# Designing a nanobody against a winged helix-turn-helix domain

A single tyrosine stands out in this site as the only residue contributed by a strand; the rest come from helices and loops. The target is a winged helix-turn-helix domain-containing protein from Bacteroidales, possibly just one domain of it, and the binder is a nanobody (VHH). Structures and outcomes alike are computed, not measured: each effect on binding reflects how a structure prediction model judges the interface.

Target sequence: MKALTIAENAGRIWRVLEETYTITSTQMMKRLELDDVAMFAAIGWLAREKKIFCCENRGECYISNKRPLDFFSFG

Starting nanobody: EVQLVESGGGVVQPGGSLRLSCVASRIDYTLDNVAWYRQTPGNQRDWLATIVNENFKNYADSVKGRFTVSRDNAKNTVYLQMNSLRPEDTALYYCRDNIYPYWGQGTLVTVSS

Modelled complex:
Amino acid sequence: MKALTIAENAGRIWRVLEETYTITSTQMMKRLELDDVAMFAAIGWLAREKKIFCCENRGECYISNKRPLDFFSFG
Amino acid sequence: EVQLVESGGGVVQPGGSLRLSCVASRIDYTLDNVAWYRQTPGNQRDWLATIVNENFKNYADSVKGRFTVSRDNAKNTVYLQMNSLRPEDTALYYCRDNIYPYWGQGTLVTVSS
Repeated sequence: MKALTIAENAGRIWRVLEETYTITSTQMMKRLELDDVAMFAAIGWLAREKKIFCCENRGECYISNKRPLDFFSFG
Repeated sequence: EVQLVESGGGVVQPGGSLRLSCVASRIDYTLDNVAWYRQTPGNQRDWLATIVNENFKNYADSVKGRFTVSRDNAKNTVYLQMNSLRPEDTALYYCRDNIYPYWGQGTLVTVSS
């Protein structure tokens, strides 16, 4: 996968995060029609740039461009 | 394609409660990541609450403790339970699917004596 493609997919993910507060990696893959390789390469790009917060909760990977609220408080 | 349909709006006295419902027009379409918004005339839509999945929910500070978002998987329905309603909660309420960004038509809530 070329670096330009990773950066383009990172941009698509970022635009979705600007309109959503939190989404899972599975939900993002459905929305953008990305396979897991393309999705996680682009997440790595954004994480390296310190533009996203990621966490795992109960086997789900959650993605946000804002600091996630306390998971313990919301469920 | 898919449309979202809100229901449950109406007229209620201050301090009262309402439960709004959000369903997809297709029975085979699963509602997972759904957000509720409200809008008064001349203003932008205000975010109220999001259910990301059954394990993760977020609320705006203005409704925290009064509103609860939930999902009934058997009915494929997302609910917004609104308690302790105030006149300033009067608005057109929308649900929106964050996976496939479809808007509903809205359901009107009027809180007045």

Numbering is sequential along each chain, with no antibody scheme applied. That tyrosine is target Y62, and the nanobody's CDR2 rests on it through V52, N53 and F56. In CDR1, N33 hydrogen-bonds to target Q27 and the backbone of T22. Framework W47 lies against target Y21, and R96 in CDR3 forms a salt bridge with target E19.

Substitutions always refer to the nanobody. Each candidate is built on, and compared with, the current lead, which at first is the starting design.

## N55L and I99Y

N55L in CDR2 with I99Y in CDR3 is predicted to impair binding severely. In the lead, N55 hydrogen-bonds to target R58 and I99 rests against target Q27. Leucine cannot make that bond, and tyrosine is much bulkier than isoleucine. The candidate has no reliable pose, so neither substitution can be singled out.

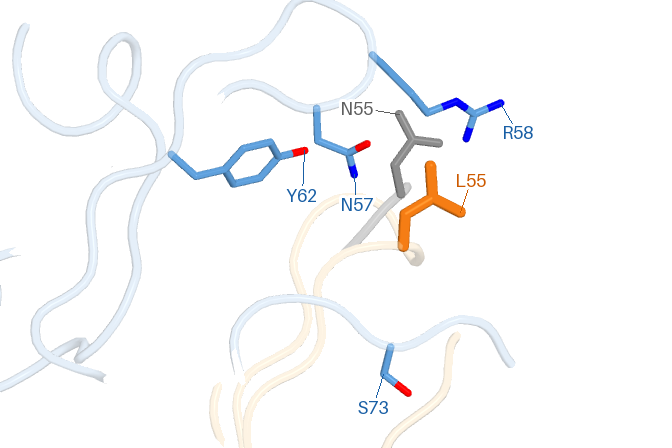
N55L near target R58 and Y62, with the old side chain gray, the new one orange and target residues blue. Throughout, dashed lines are the polar contacts of just the one model drawn; the text follows the consensus of the predictions, so the two can differ.

## I99L and Y100T

With I99L and Y100T, both in CDR3, predicted affinity falls steeply. I99 had contacted target Q27, while Y100 only grazed target K30. Leucine moves a branch point and threonine replaces a ring, but no dependable pose emerges to show which matters.

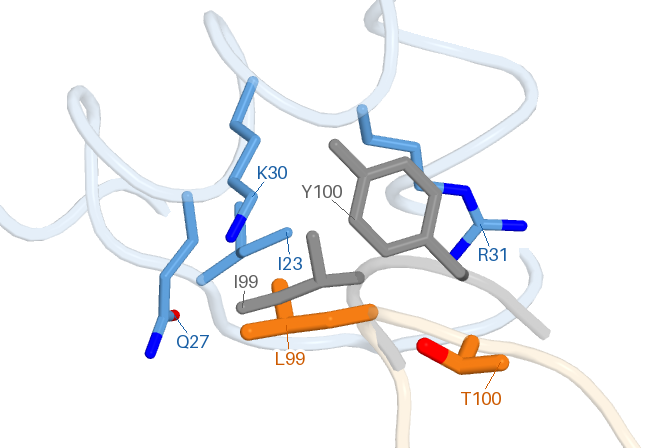
I99L and Y100T beside target Q27, K30 and R31.

## Y100W

Y100W leaves predicted affinity about the same. The tyrosine's light touch on target K30 gives way to a tryptophan with no consistent target contact, while neighboring I99 now reaches K30. A larger ring seems tolerated but finds nothing to hold. The lead stays.

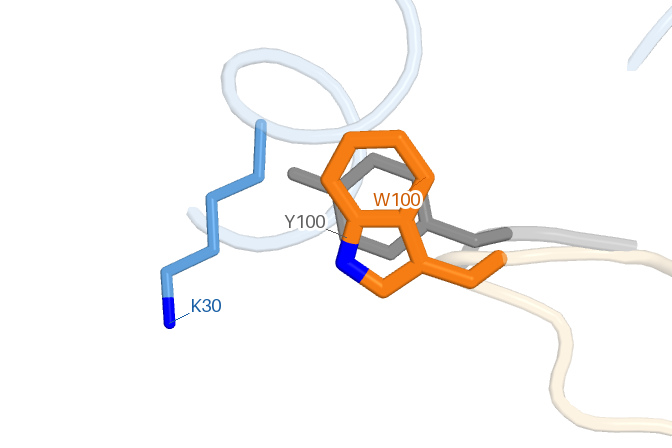
Y100W near target K30.

## K57Y and I99Y

Combining K57Y in CDR2 with I99Y is expected to reduce affinity. K57 had only brushed target F74, and I99 had leaned on target Q27. Neither tyrosine can be placed with confidence. All three candidates altering I99 have lost their pose, which hints at a sensitive position, though each carries a second substitution.

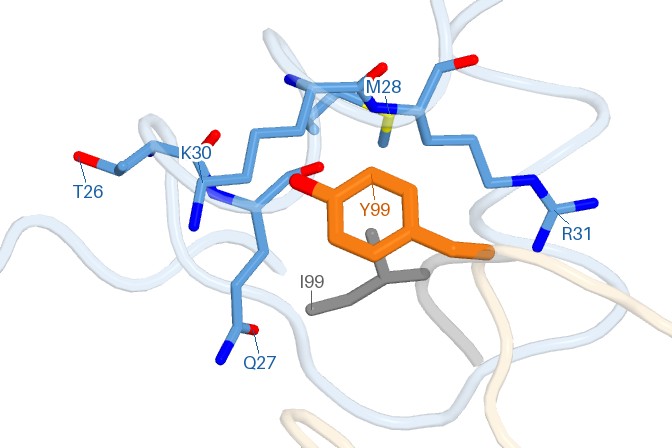
I99Y laid onto the earlier design's pose, near target Q27, K30 and R31.

## N55Q

For N55Q, predicted binding is essentially unchanged. Glutamine keeps both the hydrogen bond and the packing with target R58, and its backbone gains a bond to that of target G75. The longer amide appears to do the same job, and the starting design remains the lead.

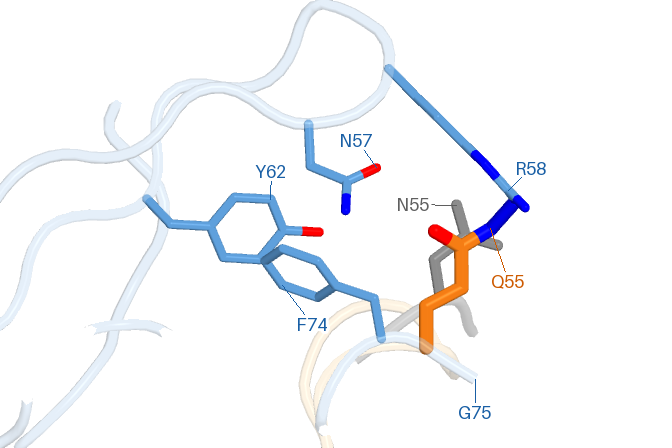
N55Q with target R58, Y62 and G75.

## D32G and R96F

D32G in CDR1 with R96F in CDR3 is predicted to destabilize the complex greatly. D32 made only glancing contact with target Q27 and K30. R96 paired with target E19, though it also lay near the like-charged target R31. Losing the salt bridge is a plausible cause, but glycine may also loosen CDR1, and there is no credible pose to inspect.

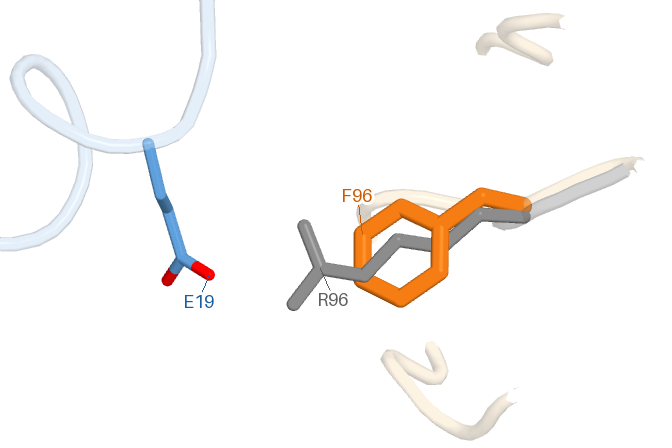
R96F laid onto the earlier design's pose, beside target E19.

## D32T and N55Y

The candidate with D32T and N55Y is a better predicted binder. T32 merely skims target Q27. Y55 gives up the hydrogen bond to target R58 but still packs against it, and bonds backbone to backbone with target G75. Aromatic rings generally pair well with arginine's flat, charged tip.

CDR3 also adjusts: Y100 now contacts target R31 and bonds to the backbone of target K30. The credit cannot be divided, and both substitutions enter the new lead.

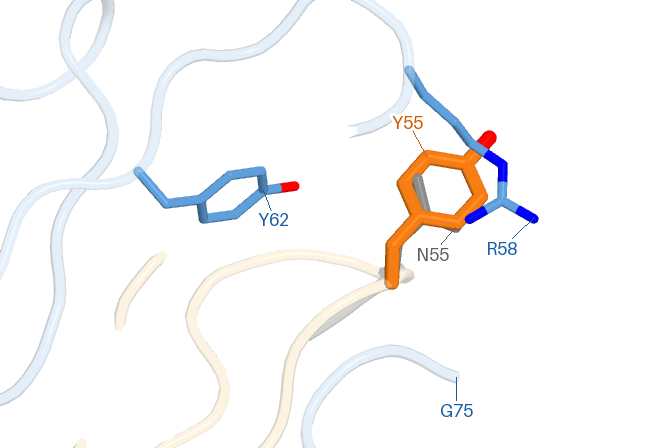
N55Y with target R58, Y62 and G75.

## N53K

N53K in CDR2 sends predicted affinity sharply down. Asparagine had packed against target Y62 and hydrogen-bonded to it; lysine instead forms a salt bridge with target E60. The backbone bonds from V52 to target Q27 and from I99 to target R31 also disappear. In this lead, the new charge pair apparently fails to repay those losses.

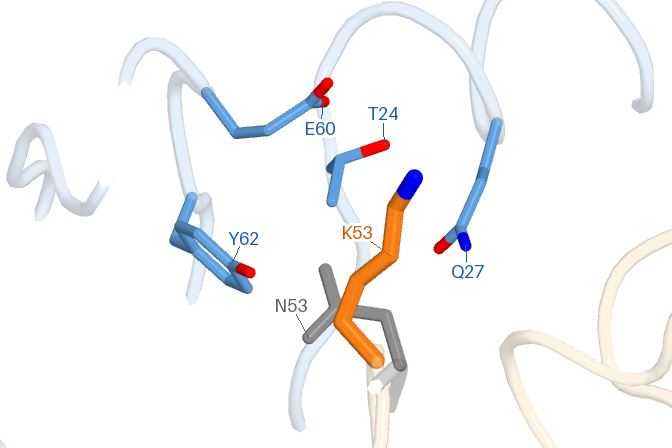
N53K among target Q27, E60 and Y62.

## N53K and P101E

N53K together with P101E in CDR3 makes a far poorer predicted binder. N53's contacts with target Y62 are again at stake, whereas P101 had only grazed target R31. No trustworthy pose results. N53K alone was already very costly, so the glutamate's own effect is unclear.

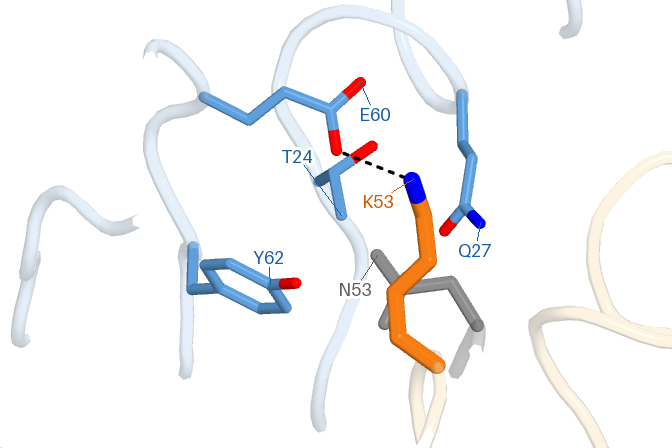
N53K near target E60 and Y62.

## Y55D

Y55D is predicted to impair binding. Aspartate still contacts target R58, adds a salt bridge to it and touches target F74. However, the backbone bond to target G75 is lost, as are N53's packing on target Y62 and V52's bond to target Q27. Complementary charge may matter less here than how the whole loop sits.

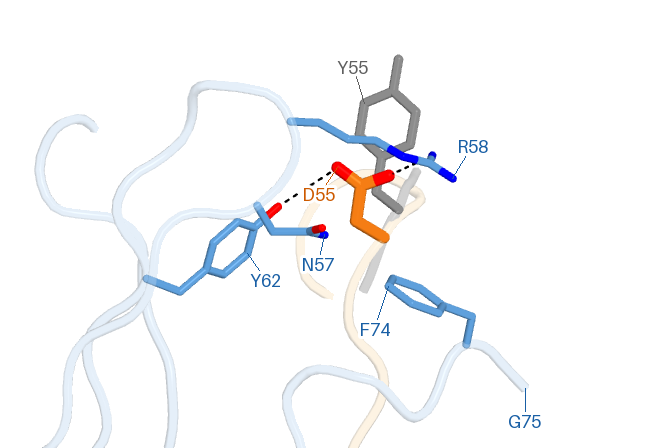
Y55D with target R58, F74 and G75.

## K57T and N58M

K57T and N58M, both in CDR2, have little net effect on predicted affinity. Position 57 loses the backbone bond it makes to target S73 in the lead. Position 58, formerly just brushing target R67 and S73, now packs against target T22. Gains and losses may cancel, and neither substitution is kept.

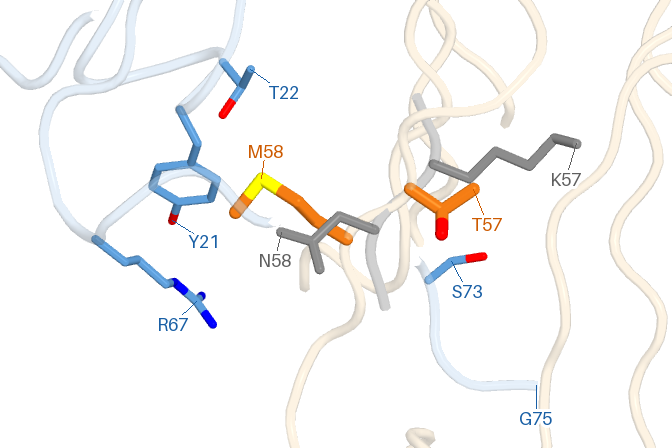
N58M and K57T near target T22, R67 and S73.

## T50Q

T50Q in CDR2 is expected to enhance affinity. The short threonine hardly reached target Y21. Glutamine hydrogen-bonds to the backbone of target T20 and T22 and packs against T22, while nanobody N58 gains its own bond to T22.

Loops often leave backbone groups free for pairing, and a longer amide probably supplies the reach needed here. This candidate becomes the lead.

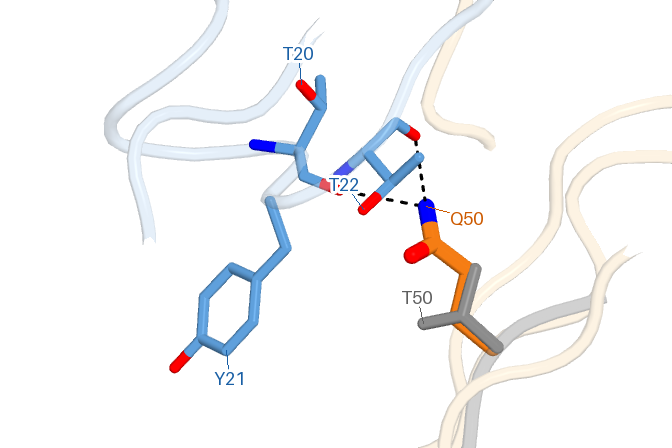
T50Q beside target T20, Y21 and T22.

## V52P and Y100Q

V52P in CDR2 with Y100Q is predicted to weaken binding drastically. V52 had packed against target T22 and Y62, with a backbone bond to target Q27; Y100 had engaged target K30. Proline has no backbone NH and restricts loop shape, making it a reasonable suspect. Without a settled pose, Y100Q cannot be excluded.

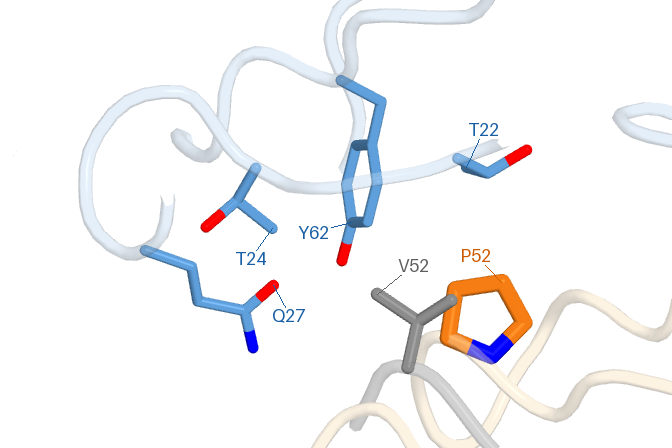
V52P among target T22, Q27 and Y62.

## N58M and P101E

Predicted affinity falls with N58M and P101E. Methionine trades asparagine's hydrogen bond to target T22 for packing against target T22 and P68. Position 101 leaves target R31 and puts its new negative charge near target E19. Repulsion may contribute, although the two effects are not separated.

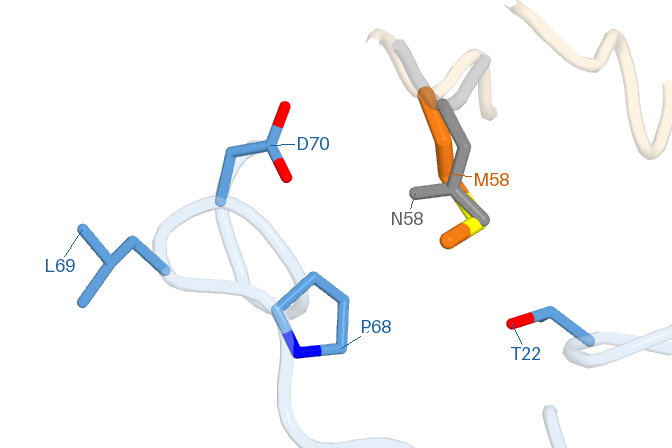
N58M with target T22, P68 and L69.

## N53K and P101E with Q50 present

On the lead containing Q50, N53K and P101E leave predicted binding roughly level. K53 again exchanges target Y62 for a salt bridge to target E60. E101 remains near target E19, but here it keeps proline's contact with target R31 and adds a salt bridge.

The same pair was very costly before T50Q, so the added hold on the target loop may cushion it. The lead is unchanged.

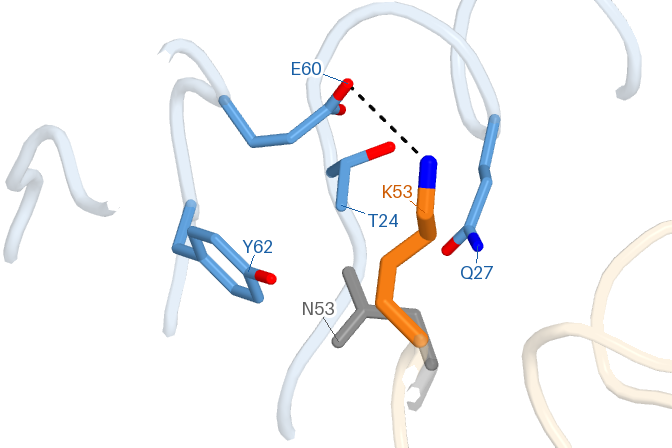
N53K near target Q27, E60 and Y62.

## N98G

N98G in CDR3 is predicted to destabilize the complex. Removing the side chain ends its packing against target T20. The glycine backbone bonds to target R31, while Y100 loses its bond to target K30. With nothing else substituted, the lost contacts appear to outweigh the new one.

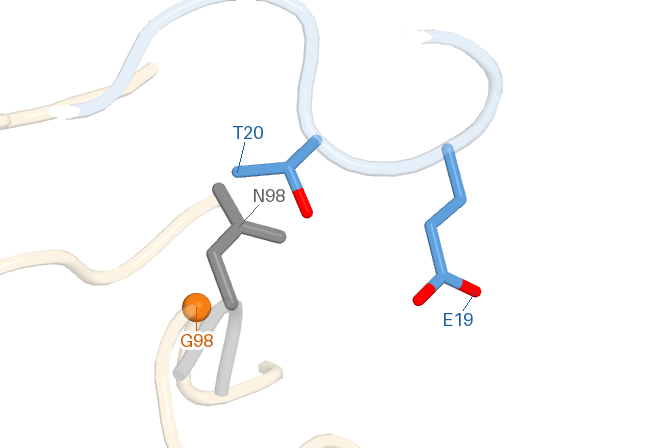
N98G near target E19 and T20.

## N58M and N98G

Together, N58M and N98G are predicted to improve binding. M58 drops the hydrogen bond to target T22 and packs against target T22, R67 and L69. G98 replaces side-chain contact with target T20 by a backbone bond to it. The backbones of nanobody K57 and Y59 gain bonds to target S73 and R67, respectively.

Since N98G alone was unfavorable, methionine helps in this background. It brought no net gain with its earlier partners, so the benefit seems to depend on the combination, perhaps because glycine lets the binder settle differently. Both substitutions are carried forward.

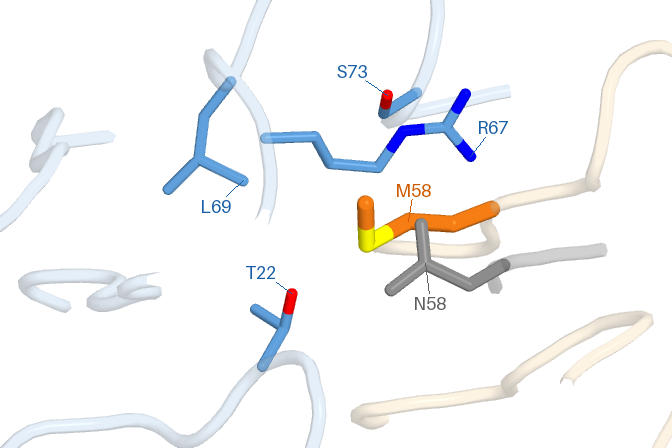
N58M with target T22, R67, L69 and S73.

## F56L and Y100R

F56L in CDR2 with Y100R gives a poorer predicted binder. Phenylalanine had spanned target T22, Y62, L69, S73 and F74; leucine retains only Y62 and F74. R100 still contacts target R31 but brings two positive charges together. Reduced packing and repulsion could each be responsible, and the lead stands.

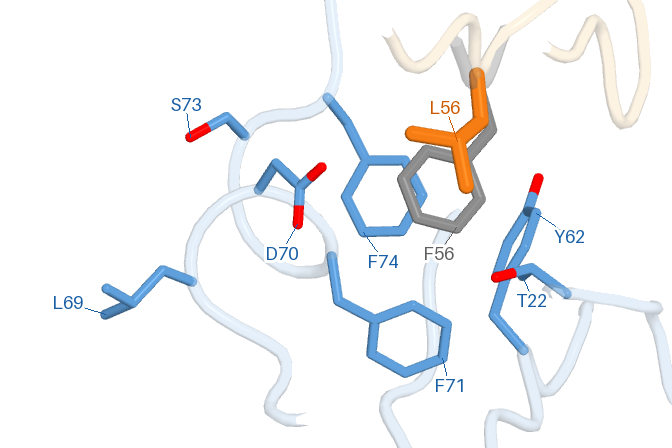
F56L among target T22, Y62, L69, S73 and F74.

## Y55G

Y55G is expected to reduce affinity. The packing against target R58 vanishes, and glycine only grazes target S73 and G75. Neighboring F56 and K57 also lose their contacts with target S73. The tyrosine may therefore help seat this stretch of CDR2, and it is retained.

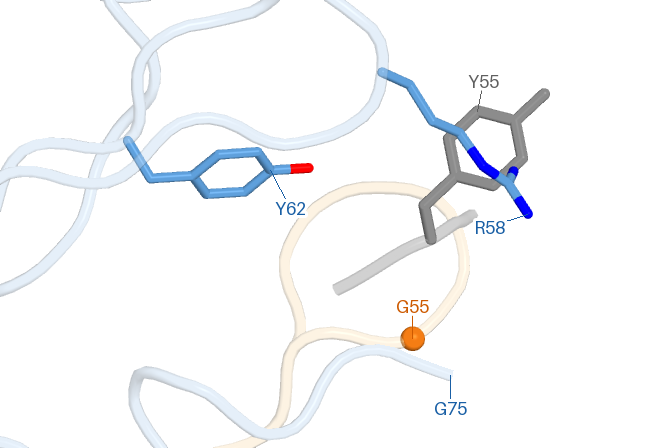
Y55G near target R58, Y62 and G75.

## What the target wants

The best design overall carries D32T, T50Q, N55Y, N58M and N98G. It is a far better predicted binder than the start, and its interface is modelled with confidence.

Final nanobody: EVQLVESGGGVVQPGGSLRLSCVASRIDYTLTNVAWYRQTPGNQRDWLAQIVNEYFKMYADSVKGRFTVSRDNAKNTVYLQMNSLRPEDTALYYCRDGIYPYWGQGTLVTVSS

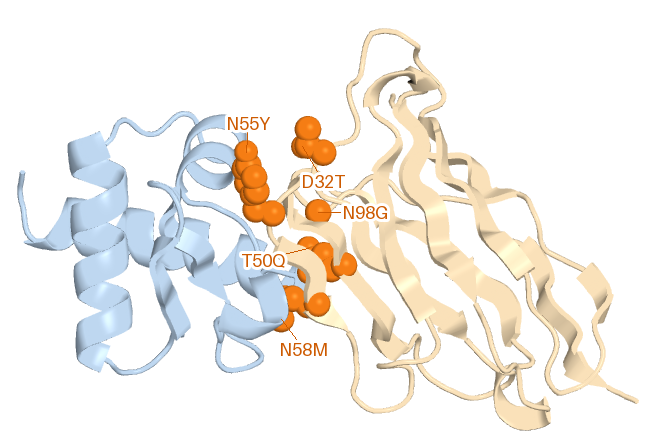
The whole final complex, with the target pale blue, the nanobody pale orange and side chains that differ from the start as orange spheres.

The predictions favor an interface carried mainly by CDR2. Position 50 suits a long amide that reaches the backbone around target T22, the one gain made by a single substitution. Compact V52, polar N53 and aromatic F56 cover target Y62. At position 55, tyrosine against target R58 is preferred to aspartate or glycine. Methionine at 58 fits against target T22, R67 and L69, and is favored together with glycine at 98.

Around this center, the favored design keeps N33 bonded to target T22 and Q27, W47 against target Y21, R96 paired with target E19, and I99 against target Q27 and R31. The case for N33 and W47 rests on contacts alone, since neither was varied. Position 100 accepts either aromatic residue tried.

The predictions argue against glycine at 98 without M58, and against trading established packing for a salt bridge at 53 or 55, although the cost of K53 depends on its background. Replacing V52, F56, R96 or I99 also looks risky, as does placing like charges near target E19 or R31, but that evidence comes entirely from paired substitutions.